Student: This site features an exposed valine on one of the target's strands, with several side chains of a nanobody gathered around it. The target is a Helicobacter protein containing a transport-associated OB type 1 domain.

Target sequence: MNQLIGEIVAIKEAEGIAFIKVQGEGFVLGVMTLRGGLGVGERVRASFKESDVMVAHKQSEKISARNKFLSPIFSITHNEVLARVKFEFCGGEISSLISYEACKELGIEVGEEFFWFVKSNEIILERLG

Starting nanobody: QVQLVESGGGLVQAGGSLRLSCAASGNKNKDDFVGWYRQTPGSQRELVATIERYKKEDAGNTNYVDSVKGRFTISGDNAKNTVYLQMSSLKPEDTAVYYCNLVRLLTSGDGGRAYWGQGTQVTVSS

How do the two meet?

Tutor: Every structure and outcome here is a prediction, with no binding measurements behind it. Numbering is sequential along each chain, without an antibody scheme. Your valine is target Val9, flanked by binder Phe33, Leu47 and Thr50. Binder Asn63 and Asn101 hydrogen-bond to target Ile11 and Gln23 respectively, and the CDR3 loop meets target Phe27 and Val28. Each variant is compared with the incumbent, the best design so far.

Student: Is predicted binding enhanced by the Glu52Asp, Gly112Ala variant?

Tutor: Yes, greatly enhanced in the prediction, so it becomes the incumbent. In CDR2, the shorter Asp52 keeps the salt bridge to target Lys21. In CDR3, Ala112 rests against target Phe27, and its backbone hydrogen bond moves from that residue to Gly26. A methyl group against an aromatic ring plausibly helps, but the substitutions share the credit.

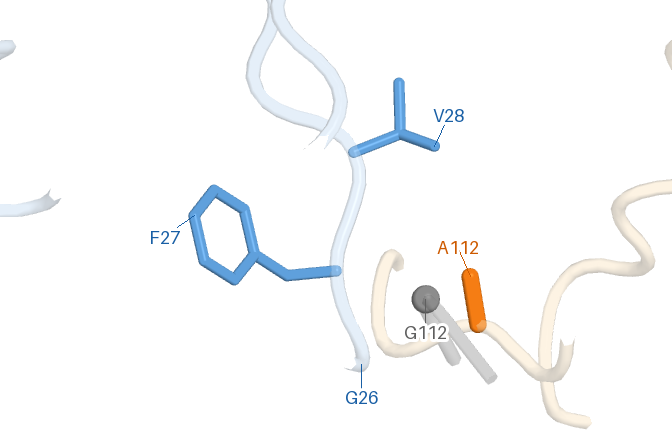
Gly112Ala beside target Gly26, Phe27 and Val28, with the old side chain gray, the new one orange and target residues blue. Only one of the repeated predictions is pictured each time, with dashes for its possible hydrogen bonds; only those that persist from model to model count as bonds in the text.

Student: Characterise the binding outcome of Asp52Gly with Ser108Ile.

Tutor: Severely impaired binding is predicted, with no reliable placement of the binder. Glycine cannot form the salt bridge to target Lys21, and isoleucine adds branched bulk where CDR3's small Ser108 meets target Phe115. Either could be responsible.

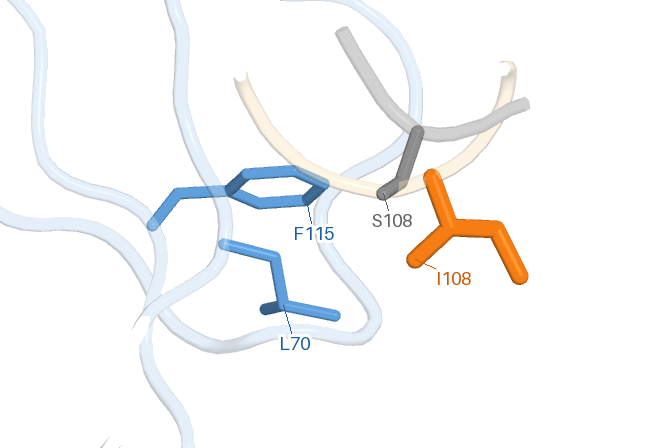
Ser108Ile overlaid on the incumbent's pose, near target Leu70 and Phe115.

Student: Is Ser108Trp predicted to bind more weakly than the incumbent, or more strongly?

Tutor: More weakly, the prediction suggests. Tryptophan keeps the contact with target Phe115 and also reaches Glu61 and Lys68, while binder Leu47 loses target Glu7. Touching more of the target need not help; the large ring may shift how the binder sits.

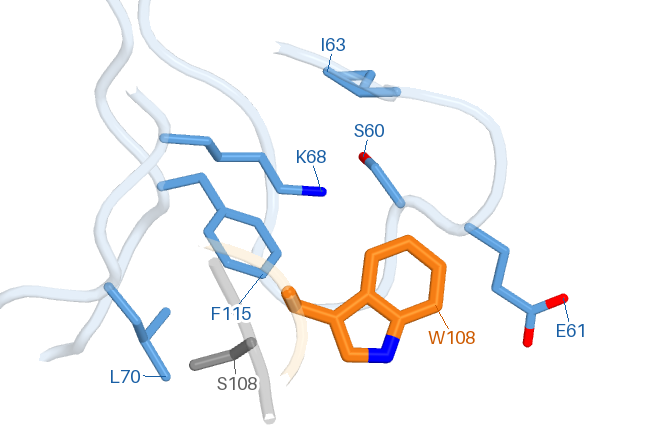
Ser108Trp among target Ser60, Glu61, Ile63, Lys68, Leu70 and Phe115.

Student: Does Phe33Lys with Gly111Asn improve complementarity?

Tutor: No, predicted binding worsens sharply, and the pose becomes uncertain. In CDR1, Phe33 covers target Val9 and Ala10, so lysine would bring a charge to a nonpolar patch near target Lys21. In CDR3, asparagine would put a polar group where Gly111 skims target Phe27 and Phe69. Their effects cannot be separated.

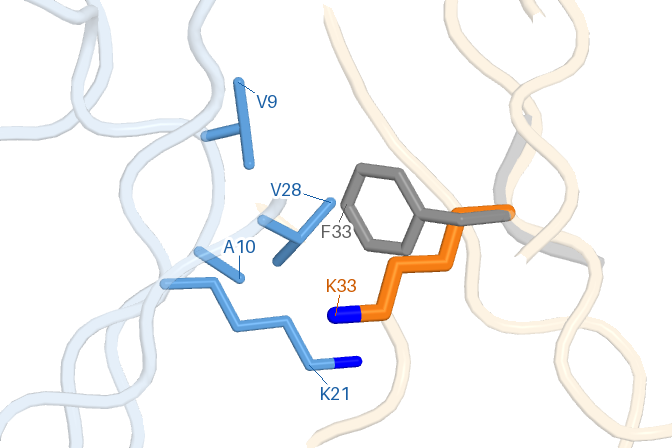
Phe33Lys overlaid on the incumbent's pose, near target Val9, Ala10, Lys21 and Val28.

Student: True or false: Leu105Trp is predicted to make the nanobody a weaker binder.

Tutor: True, it is predicted to become much weaker. This CDR3 leucine lies against target Val28. Tryptophan keeps that contact and reaches target Arg66, but binder Asp110 loses hydrogen bonds to the target backbone at Val28 and Asn67. The ring probably displaces the neighbouring part of the loop.

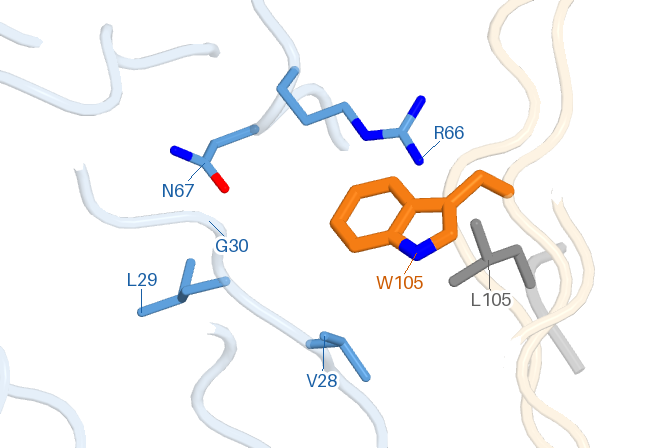
Leu105Trp with target Val28, Leu29, Gly30, Arg66 and Asn67.

Student: Should I prioritize Thr50Val when choosing which binders to make?

Tutor: No, deprioritize it; predicted binding falls steeply and no convincing complex emerges. In CDR2, Thr50 both touches target Val9 and hydrogen-bonds to its backbone. Valine has nearly the same shape but lacks the hydroxyl, which suggests that this hydrogen bond is an anchor.

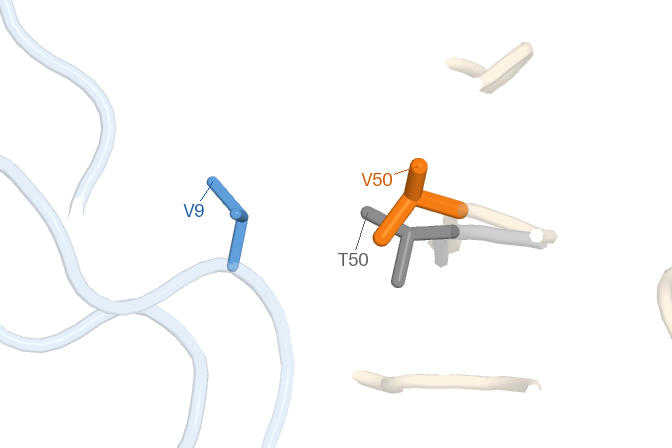
Thr50Val overlaid on the incumbent's pose, beside target Val9.

Student: Is computed binding enhanced by Asp110Phe?

Tutor: No, the prediction is essentially unaltered. In CDR3, Asp110 forms a salt bridge with target Arg66 and hydrogen bonds to the backbone of Val28, Asn67 and Lys68. Phenylalanine gives these up and only grazes Lys68 and Phe69. Perhaps the aspartate's bonds just repay the cost of pulling its charge out of water.

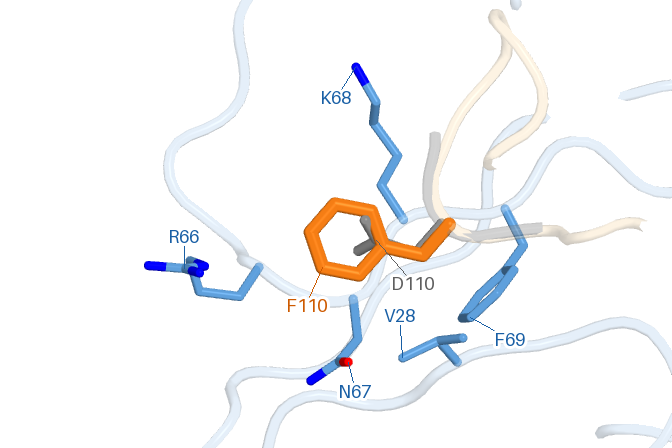
Asp110Phe with target Val28, Arg66, Asn67, Lys68 and Phe69.

Student: What is the binding outcome of Gly109Glu?

Tutor: Badly impaired binding is expected, with no dependable pose. Gly109 in CDR3 sits at the fringe of target Lys68, so an acid might look attractive. The loop may instead need glycine's small size or its freedom to bend.

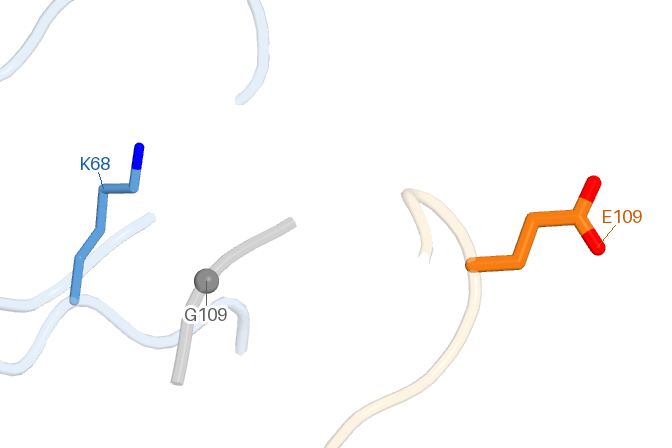
Gly109Glu overlaid on the incumbent's pose, near target Lys68.

Student: Would Val103Pro with Ala112Ile give weaker or stronger predicted binding?

Tutor: Far weaker binding is predicted, and the binder has no well-defined position. Binder Val103 lies lightly against target Gln23 and Val28, and proline could distort CDR3 there. Isoleucine could crowd the spot where Ala112 meets target Gly26 and Phe27. Neither explanation is tested alone.

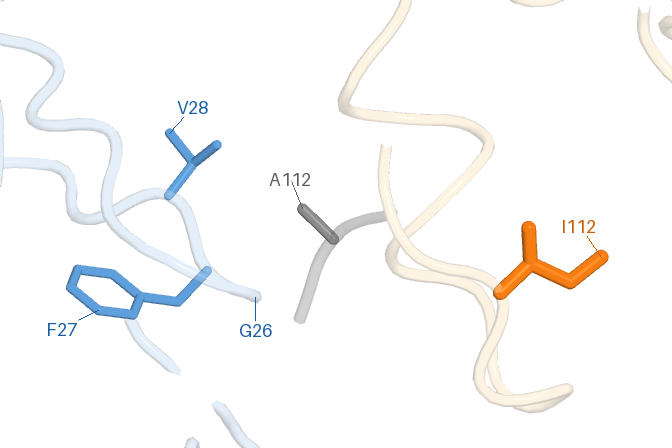
Ala112Ile overlaid on the incumbent's pose, near target Gly26, Phe27 and Val28.

Student: Does Asp110Gly improve complementarity?

Tutor: Yes, modelled binding improves, and this becomes the incumbent. The aspartate's salt bridge to target Arg66 and its hydrogen bonds disappear, leaving slight contact with Lys68 and Phe69. However, binder Gly109 gains a backbone hydrogen bond with target Leu70. Since phenylalanine removes the same charge without benefit, glycine's flexibility or small size probably lets the loop settle better.

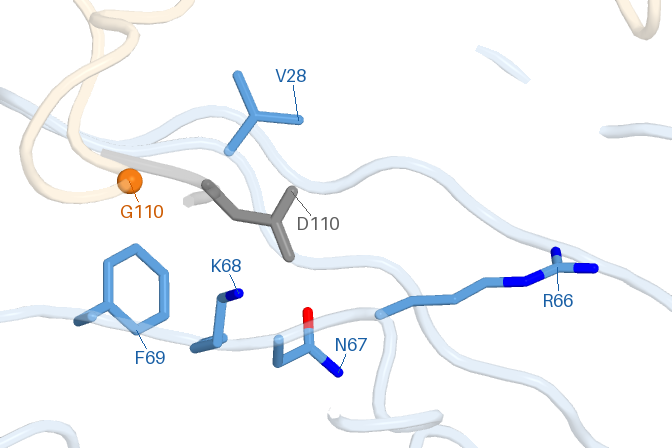
Asp110Gly with target Val28, Arg66, Asn67, Lys68 and Phe69.

Student: True or false: Gly109Asn with Gly111Val weakens modelled binding.

Tutor: True, according to the prediction. Binder Val111 makes firmer contact with target Phe69 than glycine does, but Asn109 loses the backbone bond to target Leu70. Given the glutamate result, I suspect position 109, although this pair cannot establish that.

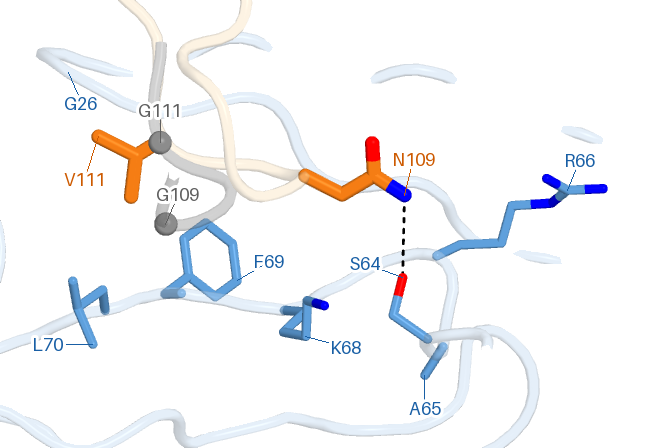
Gly109Asn and Gly111Val, with the old binder overlaid on the new pose, near target Gly26, Arg66, Lys68, Phe69 and Leu70.

Student: Should I prioritize Asp58Asn with Ala114Ser?

Tutor: There is no particular reason to; computed binding is about the same, so the incumbent stays. In CDR2, Asn58 gives up the salt bridge to target Lys12. In CDR3, Ser114 only brushes target Gln23, as alanine does. That salt bridge appears dispensable, perhaps because water competes for the charges.

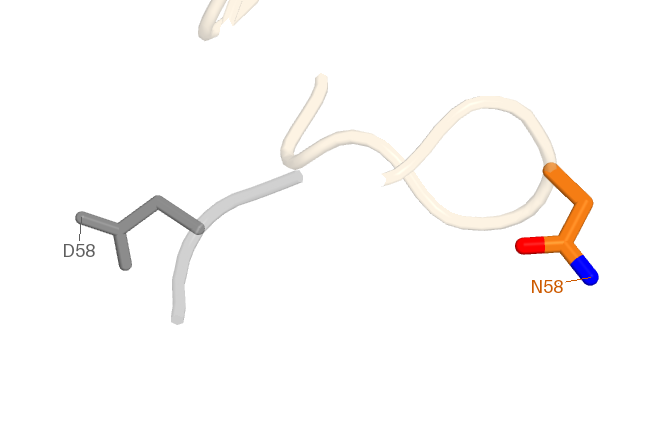
Asp58Asn, with the old binder overlaid on the new pose and no target residue close enough to draw.

Student: Is predicted binding enhanced by Val103His with Ala112Met?

Tutor: No, it is predicted to be greatly diminished. Binder His103 gains a hydrogen bond to target Gln23, and Met112 spreads across target Phe27 and Val28. Yet the backbone bond to target Gly26 is lost, as is binder Leu105's contact with Val28. One or both larger side chains may push CDR3 out of place.

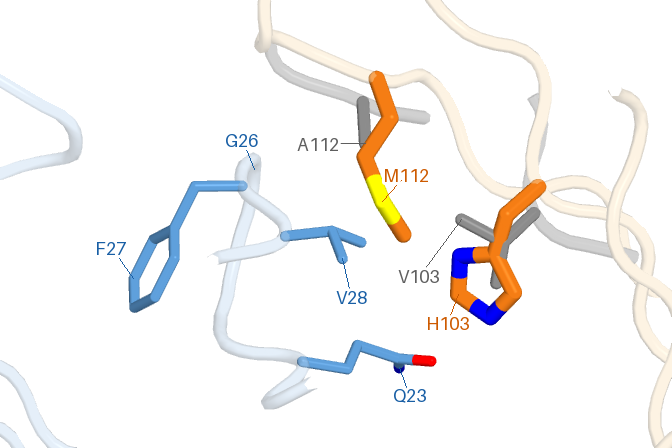
Ala112Met and Val103His with target Gln23, Gly26, Phe27 and Val28.

Student: How would you characterise the outcome of Lys55Asp?

Tutor: Predicted binding is essentially unchanged, and the incumbent stands. Neither residue at this CDR2 position makes lasting contact with the target, which probably explains why reversing the charge matters so little.

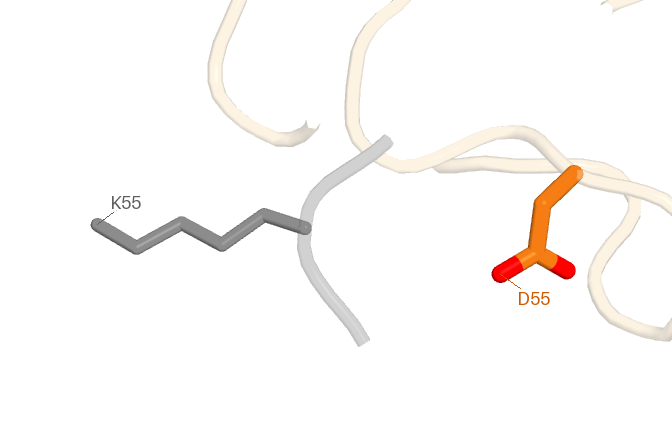
Lys55Asp, with the old binder overlaid on the new pose and no target residue close enough to draw.

Student: Is Phe33Val expected to bind more weakly or more strongly?

Tutor: Probably neither; it is predicted to be roughly equal and is not carried forward. Valine gives up the ring's close fit against target Val9 and Ala10, only skimming Val9 and Lys21. New contacts elsewhere, including binder Leu47 with target Val40 and binder Asn61 with target Lys12, may compensate.

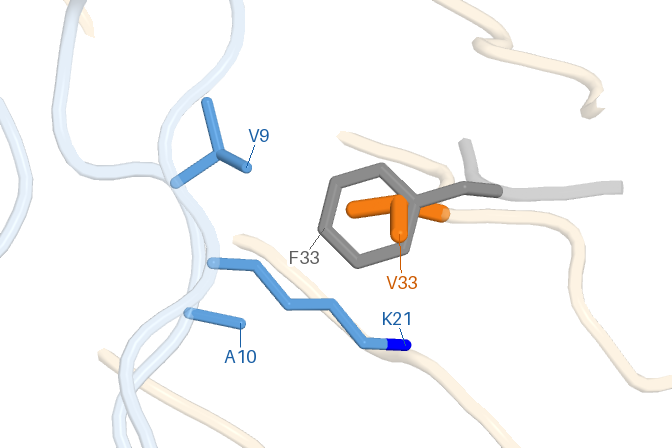
Phe33Val with target Val9, Ala10 and Lys21.

Student: Does Glu57Asp with Gly111Leu improve complementarity?

Tutor: Yes, predicted binding improves, making this the incumbent. In CDR2, Glu57 only grazes target Lys12, and Asp57 has no persistent contact. Leu111 nestles against target Phe69 and Phe89, where glycine offers almost nothing. Binder Ser108 gains a hydrogen bond to target Lys68, and Gly110 a backbone bond to target Val28, while the Asp52 salt bridge and Gly109's backbone bond are lost. Leucine burying aromatic surface is the likelier cause, since valine there does not reach Phe89, but it is never tested alone.

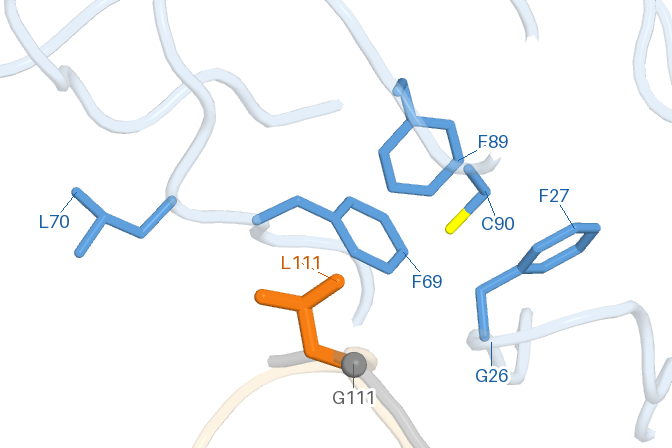
Gly111Leu with target Gly26, Phe27, Phe69, Leu70, Phe89 and Cys90.

Student: Which design is best overall?

Tutor: That last one, carrying Glu52Asp, Glu57Asp, Asp110Gly, Gly111Leu and Gly112Ala. It is predicted to bind far better than the starting nanobody, with a confidently modelled interface.

Final sequence: QVQLVESGGGLVQAGGSLRLSCAASGNKNKDDFVGWYRQTPGSQRELVATIDRYKKDDAGNTNYVDSVKGRFTISGDNAKNTVYLQMSSLKPEDTAVYYCNLVRLLTSGGLARAYWGQGTQVTVSS

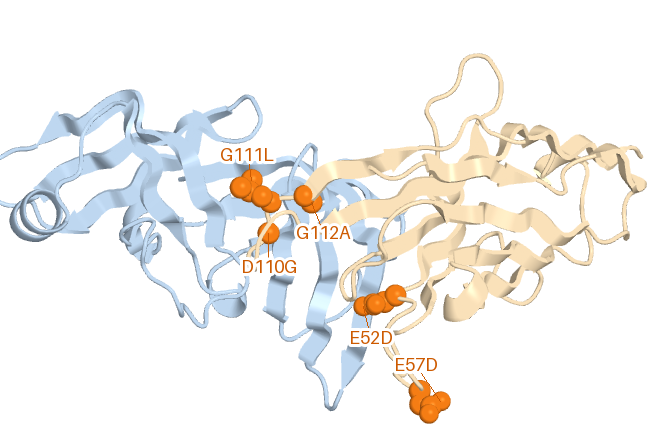
The whole final complex, with the target pale blue, the binder pale orange and side chains that differ from the start as orange spheres.

Student: What does this target want from a binder?

Tutor: Around target Val9, the predictions favor a hydroxyl at binder position 50 to bond with the backbone, flanked by nonpolar side chains at 33 and 47; either phenylalanine or valine serves at 33. Binder Asn63 and Asn101 keep their hydrogen bonds to target Ile11 and Gln23, though neither is tested by substitution.

In CDR3, they favor a flexible loop that pairs backbone with backbone. That means glycines at 109 and 110, a small serine at 108, and leucine at 105 against target Val28. The favored design also has Leu111 against target Phe69 and Phe89, and Ala112 against target Phe27, although each arrives with another substitution.

They disfavor removing the Thr50 hydroxyl, tryptophan at 105 or 108, glutamate at 109 and, less certainly, added bulk at 103 and 112. Charges at 55 and 58 seem to matter little, and even a salt bridge to target Arg66 can be worth trading for a better-fitting loop.